# Shaping an antibody interface, one candidate at a time

The starting design is an antibody Fv that rests mainly on its heavy chain (HC) loops, with a smaller footprint from the light chain (LC). Its target is the integration host factor-like helix-two turn-helix domain-containing protein from Rhodococcus. All structures and binding outcomes here come from computation, not measurement.

Target sequence: MARARMLQQLKASQIGVRDVLDAADRDEILARIKVVDLMKSLPGVGPVGAQRLLDGIGIDSARRLGGLRARQRQQLIDATTYPIQWRKKFR

Starting design: VH: QVQLVQSGAEVKKPGSSVKVSCKASGYSFTSFAISWVRQAPGQGLEWIGGIIPYNGGTNYNAKFQGRVTITVDKSTTTAYMELSSLRSEDTAVYFCARLGNHALIPGMIVWGQGTTVTVSS VL: DIQMTQSPSSLSASVGDRVTITCKASQSIHNNLAWYQQKPGKAPKFLIYAASNRASGVPDRFSGSGSGTDFTLTISSLQPEDFATYFCQQGYSSTYTFGQGTKLEIK

Predicted complex (target, then binder):
């Protein structure tokens, strides 16, 4: 599995964060990706934007994908799938 | 590569309904929200509502609440917008648009080509 | 609903001019402001997000600024292809709203 290929697809907005997290459940190399590096692979997200997103959710930037708890995983998916204001509406 | 292709133009009578389709390709359909926006002739843009394809959750502009239904079919990667009880004021071009993949950047990144709906008696 | 008021409603300018379009929100939206460019008969094109960031492929003559309630789109050196209508859009509330648009005409 080419880790670089998945992150490129994420950068190109062809897949979402959920797709990478689902793959990481079955691939230890993907599971070791730092969450901050995953966020920086999103289109339009640089180091500052990545840190701001993680701070808003309360996830340590050094956390790896395989170390995310279920609540953190869902918060990360929600933050990267739709506007935060829609999340409040769908609670 | 990422593409939204909408159904063709519609001519409708007042009181009827219209259902516009938006076929998505080139990306993971359930990973991104879809909005619907309309534009009456010579007028600005008006947000109708949106949907999260993963769970089907919808969010509607109150102006259209009760007359609009937005749905998806995951198996065909297609979104639909149905507007009922049509009036002449509903004559517009209707667009679907895909949102970005993070909450800090609100934006309709990719747009369909638009579907003209004409409501005339 | 958050009202978005653009000004001016229209303007004419020459190639090479610096053009400024403003957008005012009826309440603070922090930086949750996007700009779109629309040419006649076409879908809108995503231009600026989070008030000041250019979308992919947008020329650097386009810049956005502002936060809170007052926002500005600037075209630093107007080109013939910039003839279009420009819309701001707030993404802060659960109901998205657009400004009424600014039509930019090239003399």
């Amino acid at each position: 599995m080419a880790r670089a290929r998945m992150l490129q697809q994420l950068k190109a907005s062809q897949i979402g964060v959920r797709d990478v997290l689902d793959a990481a459940d079955r691939d230890e190399i993907l599971a070791r990706i730092k969450v901050v590096d995953l966020m920086k692979s999103l289109p339009g997200v640089g180091p500052v934007g990545a840190q701001r997103l993680l701070d808003g959710i309360g996830i340590d930037s050094a956390r790896r994908l395989g170390g995310l708890r279920a609540r953190q995983r869902q918060q990360l998916i929600d933050a990267t799938t739709y506007p935060i204001q829609w999340r409040k509406k769908f609670r | 590569q990422v593409q939204l292709v909408q159904s063709g133009a519609e001519v409708k009578k007042p009181g009827s309904s219209v259902k516009v389709s938006c076929k998505a390709s080139g990306y993971s359909f359930t990973s991104f929200a879809i909005s619907w926006v309309r534009q009456a002739p010579g007028q600005g843009l008006e947000w109708i509502g949106g949907i999260i394809p993963y769970n089907g959750g919808t969010n509607y502009n109150a102006k259209f609440q009760g007359r609009v239904t937005i749905t998806v079919d995951k198996s065909t990667t297609t979104a639909y917008m149905e507007l009922s009880s049509l009036r002449s004021e509903d004559t517009a071009v209707y667009f679907c648009a895909r949102l970005g993949n993070h909450a800090l950047i609100p934006g309709m990144i990719v747009w369909g080509q638009g579907t003209t709906v004409t409501v005339s008696s | 609903d958050i009202q978005m008021t653009q000004s001016p409603s229209s303007l004419s300018a020459s190639v090479g001019d610096r053009v400024t379009i403003t957008c005012k929100a009826s309440q603070s939206i922090h930086n949750n402001l996007a700009w779109y460019q629309q040419k006649p008969g076409k879908a809108p094109k995503f231009l600026i997000y989070a008030a000041s960031n250019r979308a992919s492929g947008v020329p650097d003559r386009f810049s956005g600024s502002g936060s809170g309630t007052d926002f500005t789109l600037t075209i630093s050196s107007l080109q013939p292809e910039d003839f279009a209508t420009y819309f701001c859009q707030q993404g802060y509330s659960s109901t998205y709203t657009f400004g009424q648009g600014t039509k930019l005409e090239i003399k």

Numbering is sequential along each chain. Binder residues are marked HC or LC, and unmarked residues belong to the target.

The first HC loop lies along target S13 to I15 and hydrogen-bonds to D19, while the third reaches toward L42, P43 and V45. Both chains surround target W86.

## LC G to K at position 91

What happens when a glycine in the third LC loop becomes a long, positive residue? The candidate is more likely to bind than the start, by the model, and becomes the current lead. LC G91 only grazes Q85, whereas LC K91 makes a backbone hydrogen bond to it, so loop shape may matter more than charge.

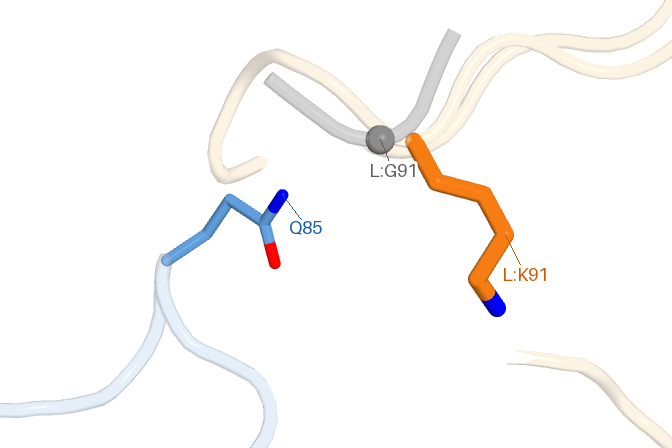
LC G to K at position 91 beside Q85, with the old side chain gray, the new one orange and the target blue. Each close-up shows one of several predicted models, with close polar atoms joined by dashes; the discussion ignores those that don't recur across predictions.

## HC S to D at position 28 and S to R at position 31

Can two serines in the first HC loop take charges? The model makes binding far less likely, and the lead stands. Both serines hydrogen-bond to D19, and HC S28 also meets Q14 and I15. The candidate cannot be placed reliably, so repulsion between the new aspartate and D19, or crowding by arginine, remains conjecture.

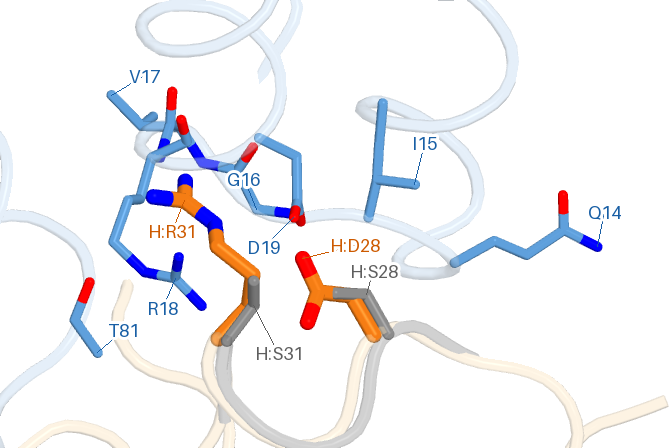
The HC 28 and 31 swaps laid onto the earlier pose, near Q14 through D19.

## HC N to F at position 55 and N to T at position 101

What if two lightly engaged asparagines become less polar? This candidate is predicted less likely to bind and is dropped. HC F55 settles against Y82, but HC T101 loses asparagine's faint contacts around S13 and P43. Either swap could be responsible.

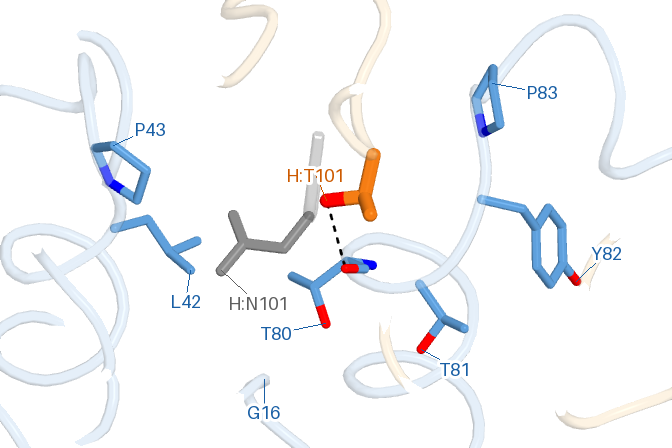
HC N to T at position 101, near P43, T80 and T81.

## HC Y to L at position 27 and A to V at position 103

Do branched hydrocarbons suit these loop positions? Binding is less likely, by the model, so neither stays. HC Y27 rests against Q14, which leucine hardly reaches. HC 103 remains marginal, and HC I105 loses its packing with G44. Either loss might contribute.

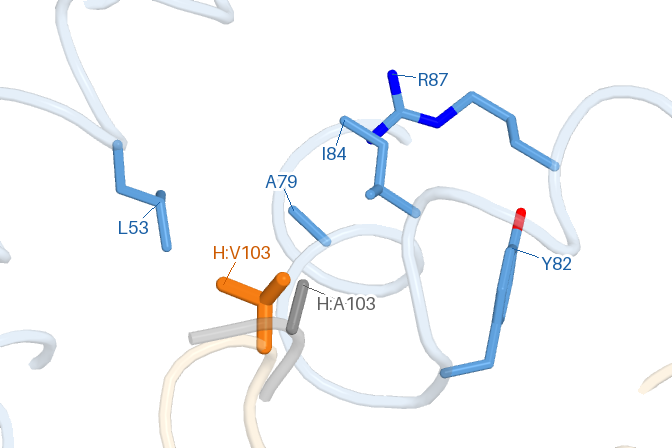
HC A to V at position 103, near A79 and I84.

## HC S to N at position 35 and R to H at position 98

How about lengthening one polar side chain and shortening another? The model rates the candidate less likely to bind, and it is set aside. HC 35 only brushes W86 either way. HC R98 hydrogen-bonds to the S13 backbone and histidine does not, a plausible cause that the pairing cannot isolate.

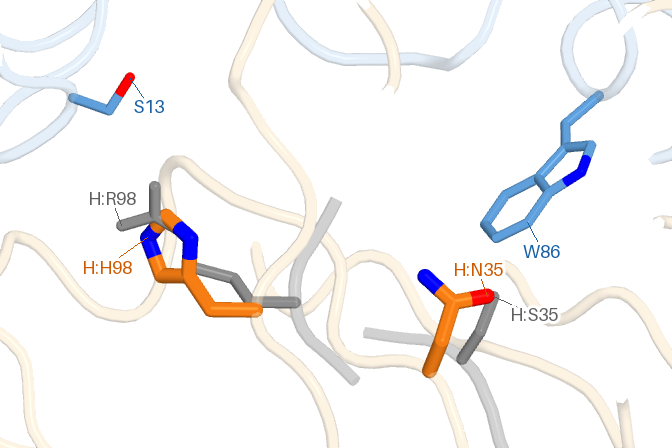
The HC 35 and 98 swaps, with W86 and S13.

## LC Y to L at position 96

Does this neighbor of W86 need a ring? With leucine, predicted binding is about as likely, and the lead is unchanged. Both residues skim P83 and W86. HC F32 gains contact with G16 and LC S94 a backbone hydrogen bond to W86, without evident benefit.

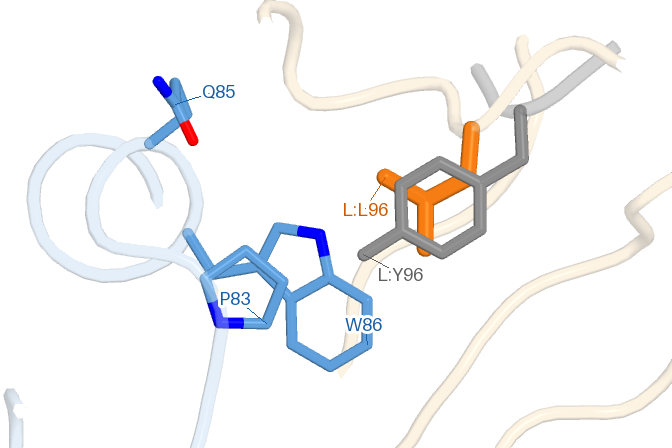
LC Y to L at position 96, beside P83, Q85 and W86.

## HC N to W at position 59

What about setting a tryptophan against the target's own? It leaves the candidate less likely to bind in the model, so asparagine stays. HC N59 already lies against W86, and tryptophan keeps that contact while adding K89. The contacts do not explain the decline.

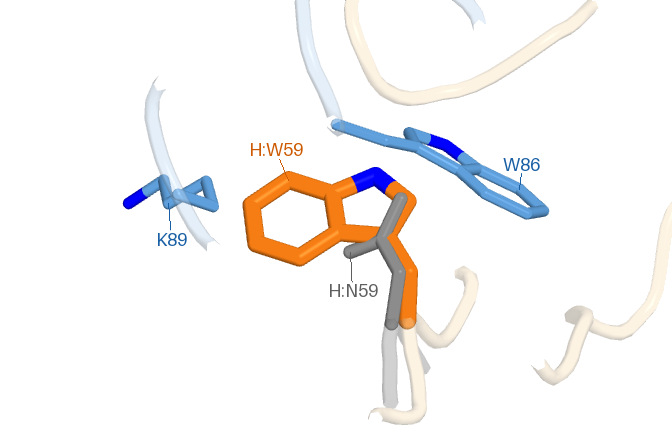
HC N to W at position 59, beside W86 and K89.

## LC S to H at position 94 and Y to F at position 96

What follows from adding a ring and removing tyrosine's hydroxyl? The computed likelihood of binding hardly moves, and neither swap is kept. Glancing contacts become closer: LC H94 meets Q85 and K89 and makes a backbone hydrogen bond to W86, while LC F96 presses on P83 and W86. Extra contact alone does not guarantee progress.

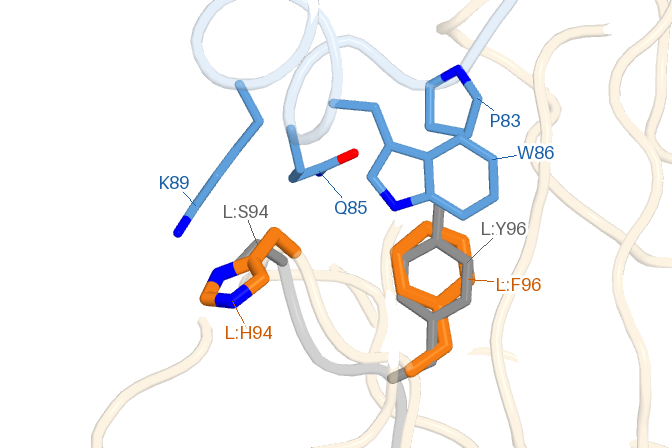
The LC 94 and 96 swaps, among P83, Q85, W86 and K89.

## HC I to V at position 52 and LC Y to F at position 96

And if that phenylalanine comes with a smaller residue in the second HC loop? This candidate is more likely to bind, by the model, and both swaps join LC K91 in the current lead. HC V52 keeps Y82 and W86 and adds F90, while LC F96 closes on P83 and W86. HC F32 gains G16, and LC S94 a backbone hydrogen bond to W86. Valine may let the target's aromatic cluster fit more snugly, though it is never tested alone.

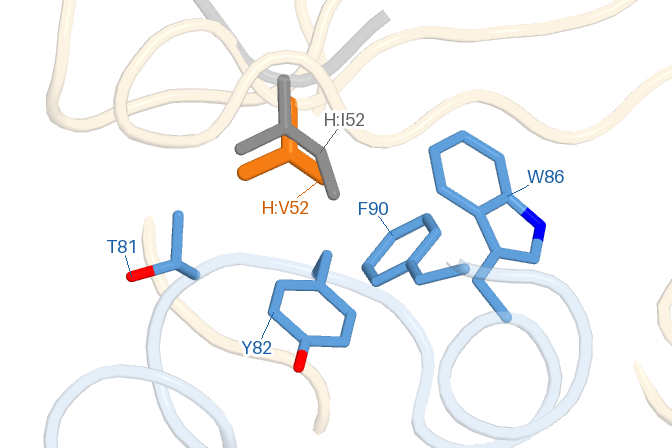
HC I to V at position 52, against Y82, W86 and F90.

## HC H to G at position 102 and LC S to I at position 93

Can the third HC loop shed a side chain while the LC gains bulk? The model finds binding about equally likely, and the lead holds. Histidine's contacts with L42, V45 and the P43 backbone vanish, and LC 93 still just grazes Q85. A new backbone hydrogen bond between HC A33 and T81 may compensate.

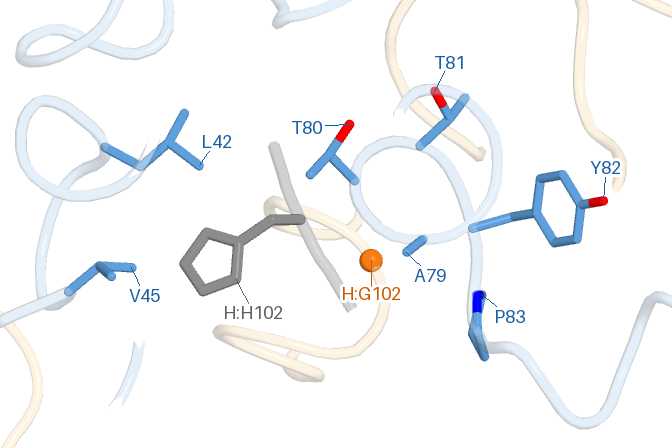
HC H to G at position 102, with L42, V45 and A79 through P83.

## HC F to N at position 32 and Y to G at position 54

What if two well-packed rings go at once? The candidate is predicted about as likely to bind and is not adopted. HC 32 leaves S13, I15 and G16, HC 54 gives up packing and hydrogen bonds to Q74 and D78, and HC S31 loses D19. New contacts, including HC A33 with T81 and HC H102 with L53, may offset this.

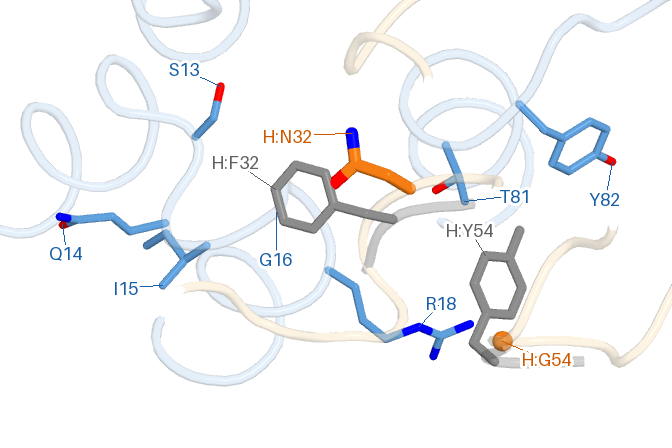
The HC 32 and 54 swaps, near S13 through G16, R18 and T81.

## HC L to V at position 104

Does this hydrophobic side chain's length matter? By the model, binding is about as likely as before, so leucine remains. Leucine leans on L53 and valine on V45, apparently trading one nonpolar partner for another.

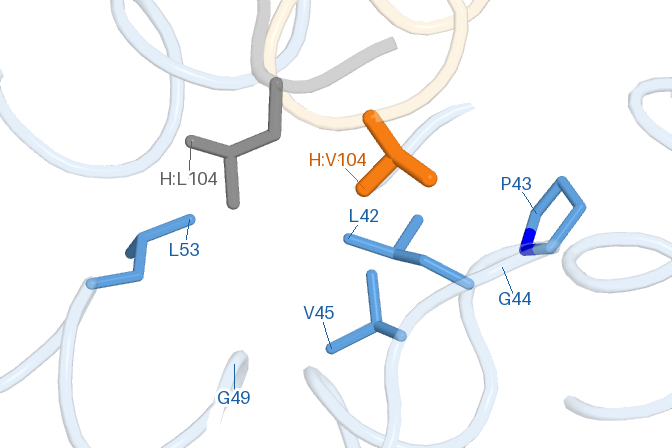
HC L to V at position 104, near V45 and L53.

## HC G to L at positions 26 and 57

Is there room for leucine in place of two glycines? The modelled chance of binding stays level, and the lead is retained. HC L57 turns a light touch on F90 into packing, while HC L26 still only skims Q14. Elsewhere, HC A33 gains a backbone hydrogen bond and LC S94 loses one.

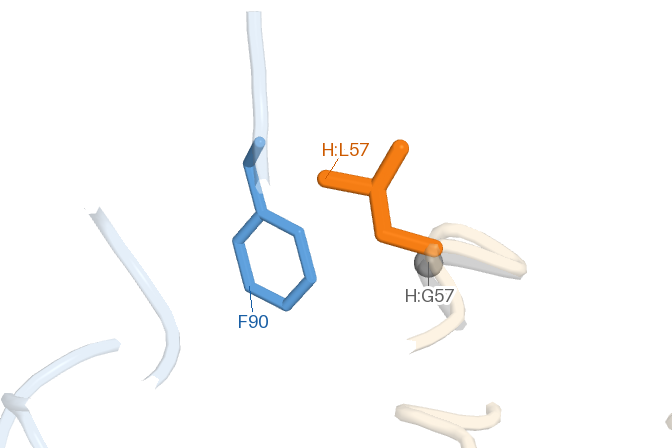
HC G to L at position 57, beside F90.

## HC G to N at position 26 and F to V at position 32

How does the first HC loop take an amide and a smaller hydrophobe? The candidate comes out less likely to bind in the model and is discarded. HC 26 stays peripheral, HC V32 leaves the S13 to G16 stretch, and HC S31 loses D19. Similar losses are tolerated in the HC N32 candidate, so they do not fully explain this result.

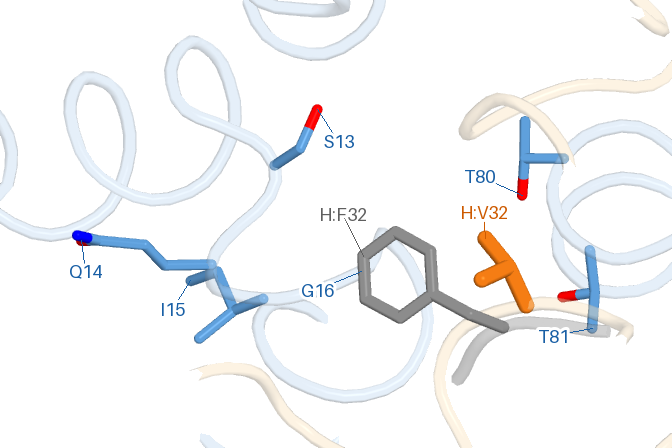
HC F to V at position 32, with S13 through G16, T80 and T81.

## HC I to D at position 109 and LC K to G at position 91

What if an acid enters the third HC loop as LC 91 returns to glycine? Binding is more likely, by the model, making this the current lead. Unlike isoleucine, HC D109 brushes S13. HC H102 packs against P43, and HC A103 gains a backbone hydrogen bond to P43 and contact with G44. LC 91 loses its bond to Q85, and HC Y54 its bond to Q74. Aspartate may reposition the loop, but neither swap can be credited alone.

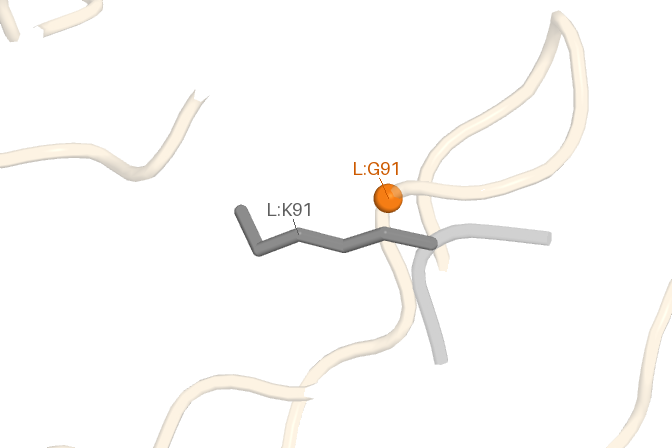
LC K to G at position 91, with no target residue close enough to draw.

## HC Y to F at position 27

Is this tyrosine's hydroxyl needed? Without it, the candidate is about as likely to bind in the model, and the lead stays. Both rings rest on Q14, suggesting that the ring supplies the contact.

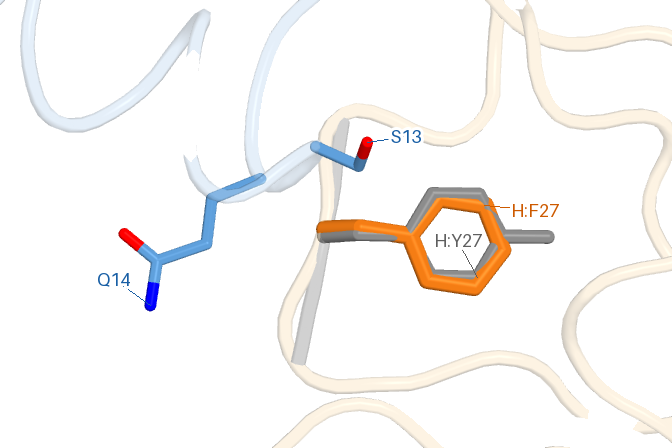
HC Y to F at position 27, beside S13 and Q14.

## HC H to A at position 102

Can a methyl group stand in for histidine? Predicted binding is no more or less likely, so histidine remains. Alanine lets go of P43, and HC A103 loses P43 and G44. HC N101 picks up L42 and LC Y49 picks up P43, perhaps making up the difference.

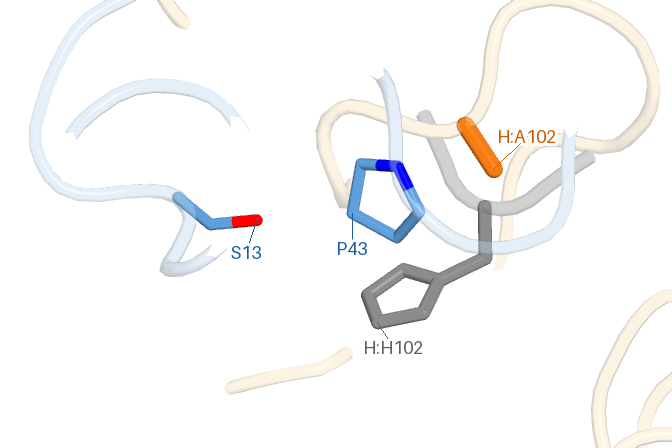
HC H to A at position 102, with S13 and P43.

## HC T to L at position 58

Would a greasier residue near F90 change anything? The model sees much the same likelihood of binding, and the swap is not kept. Both residues merely graze K89 and F90. HC N101 gains L42, while HC A103 loses G44 and LC S94 its bond to W86.

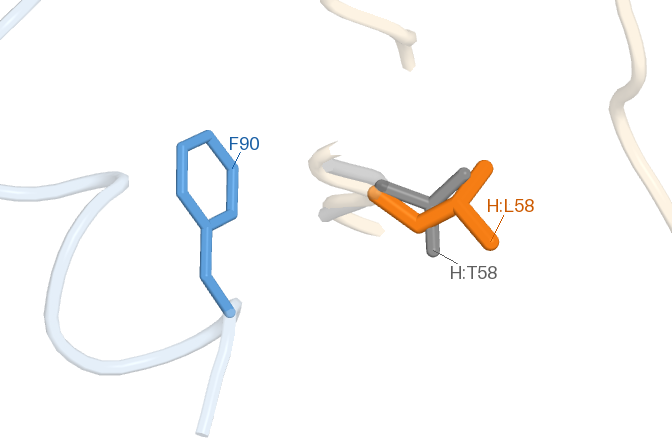
HC T to L at position 58, near F90.

## What this target wants from a binder

The best design carries HC I to V at position 52, HC I to D at position 109 and LC Y to F at position 96. By the model, it is far more likely to bind than the start, and its interface is confidently predicted.

Final design: VH: QVQLVQSGAEVKKPGSSVKVSCKASGYSFTSFAISWVRQAPGQGLEWIGGIVPYNGGTNYNAKFQGRVTITVDKSTTTAYMELSSLRSEDTAVYFCARLGNHALIPGMDVWGQGTTVTVSS VL: DIQMTQSPSSLSASVGDRVTITCKASQSIHNNLAWYQQKPGKAPKFLIYAASNRASGVPDRFSGSGSGTDFTLTISSLQPEDFATYFCQQGYSSTFTFGQGTKLEIK

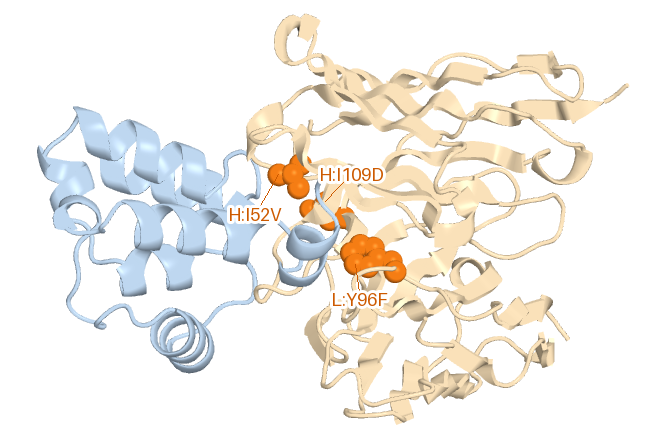
The final complex, with the target pale blue, the binder pale orange and side chains that differ from the start as orange spheres.

The predictions favor a nonpolar cradle for target Y82, P83, W86 and F90, built from HC W47, HC V52, HC L99, HC P106 and LC F96. Backbone hydrogen bonds from the third LC loop to Q85 and W86 line its edge. More bulk is not reliably rewarded here, and tryptophan at HC 59 is disfavored.

Along target S13 to D19, they favor small hydrogen-bonding residues at HC 28 and HC 31, a ring at HC 27, and arginine at HC 98 reaching the S13 backbone. Much of this evidence comes from paired swaps, as does the preference for aspartate at HC 109. The clearest thing to avoid is aspartate at HC 28 together with arginine at HC 31.

Around target P43 to V45, the favored design uses the HC A103 backbone and a hydrophobe at HC 104, while HC 102 tolerates much smaller side chains. Throughout, the predictions suggest judging a swap by how the whole interface settles, since added contacts need not help and lost ones can be replaced.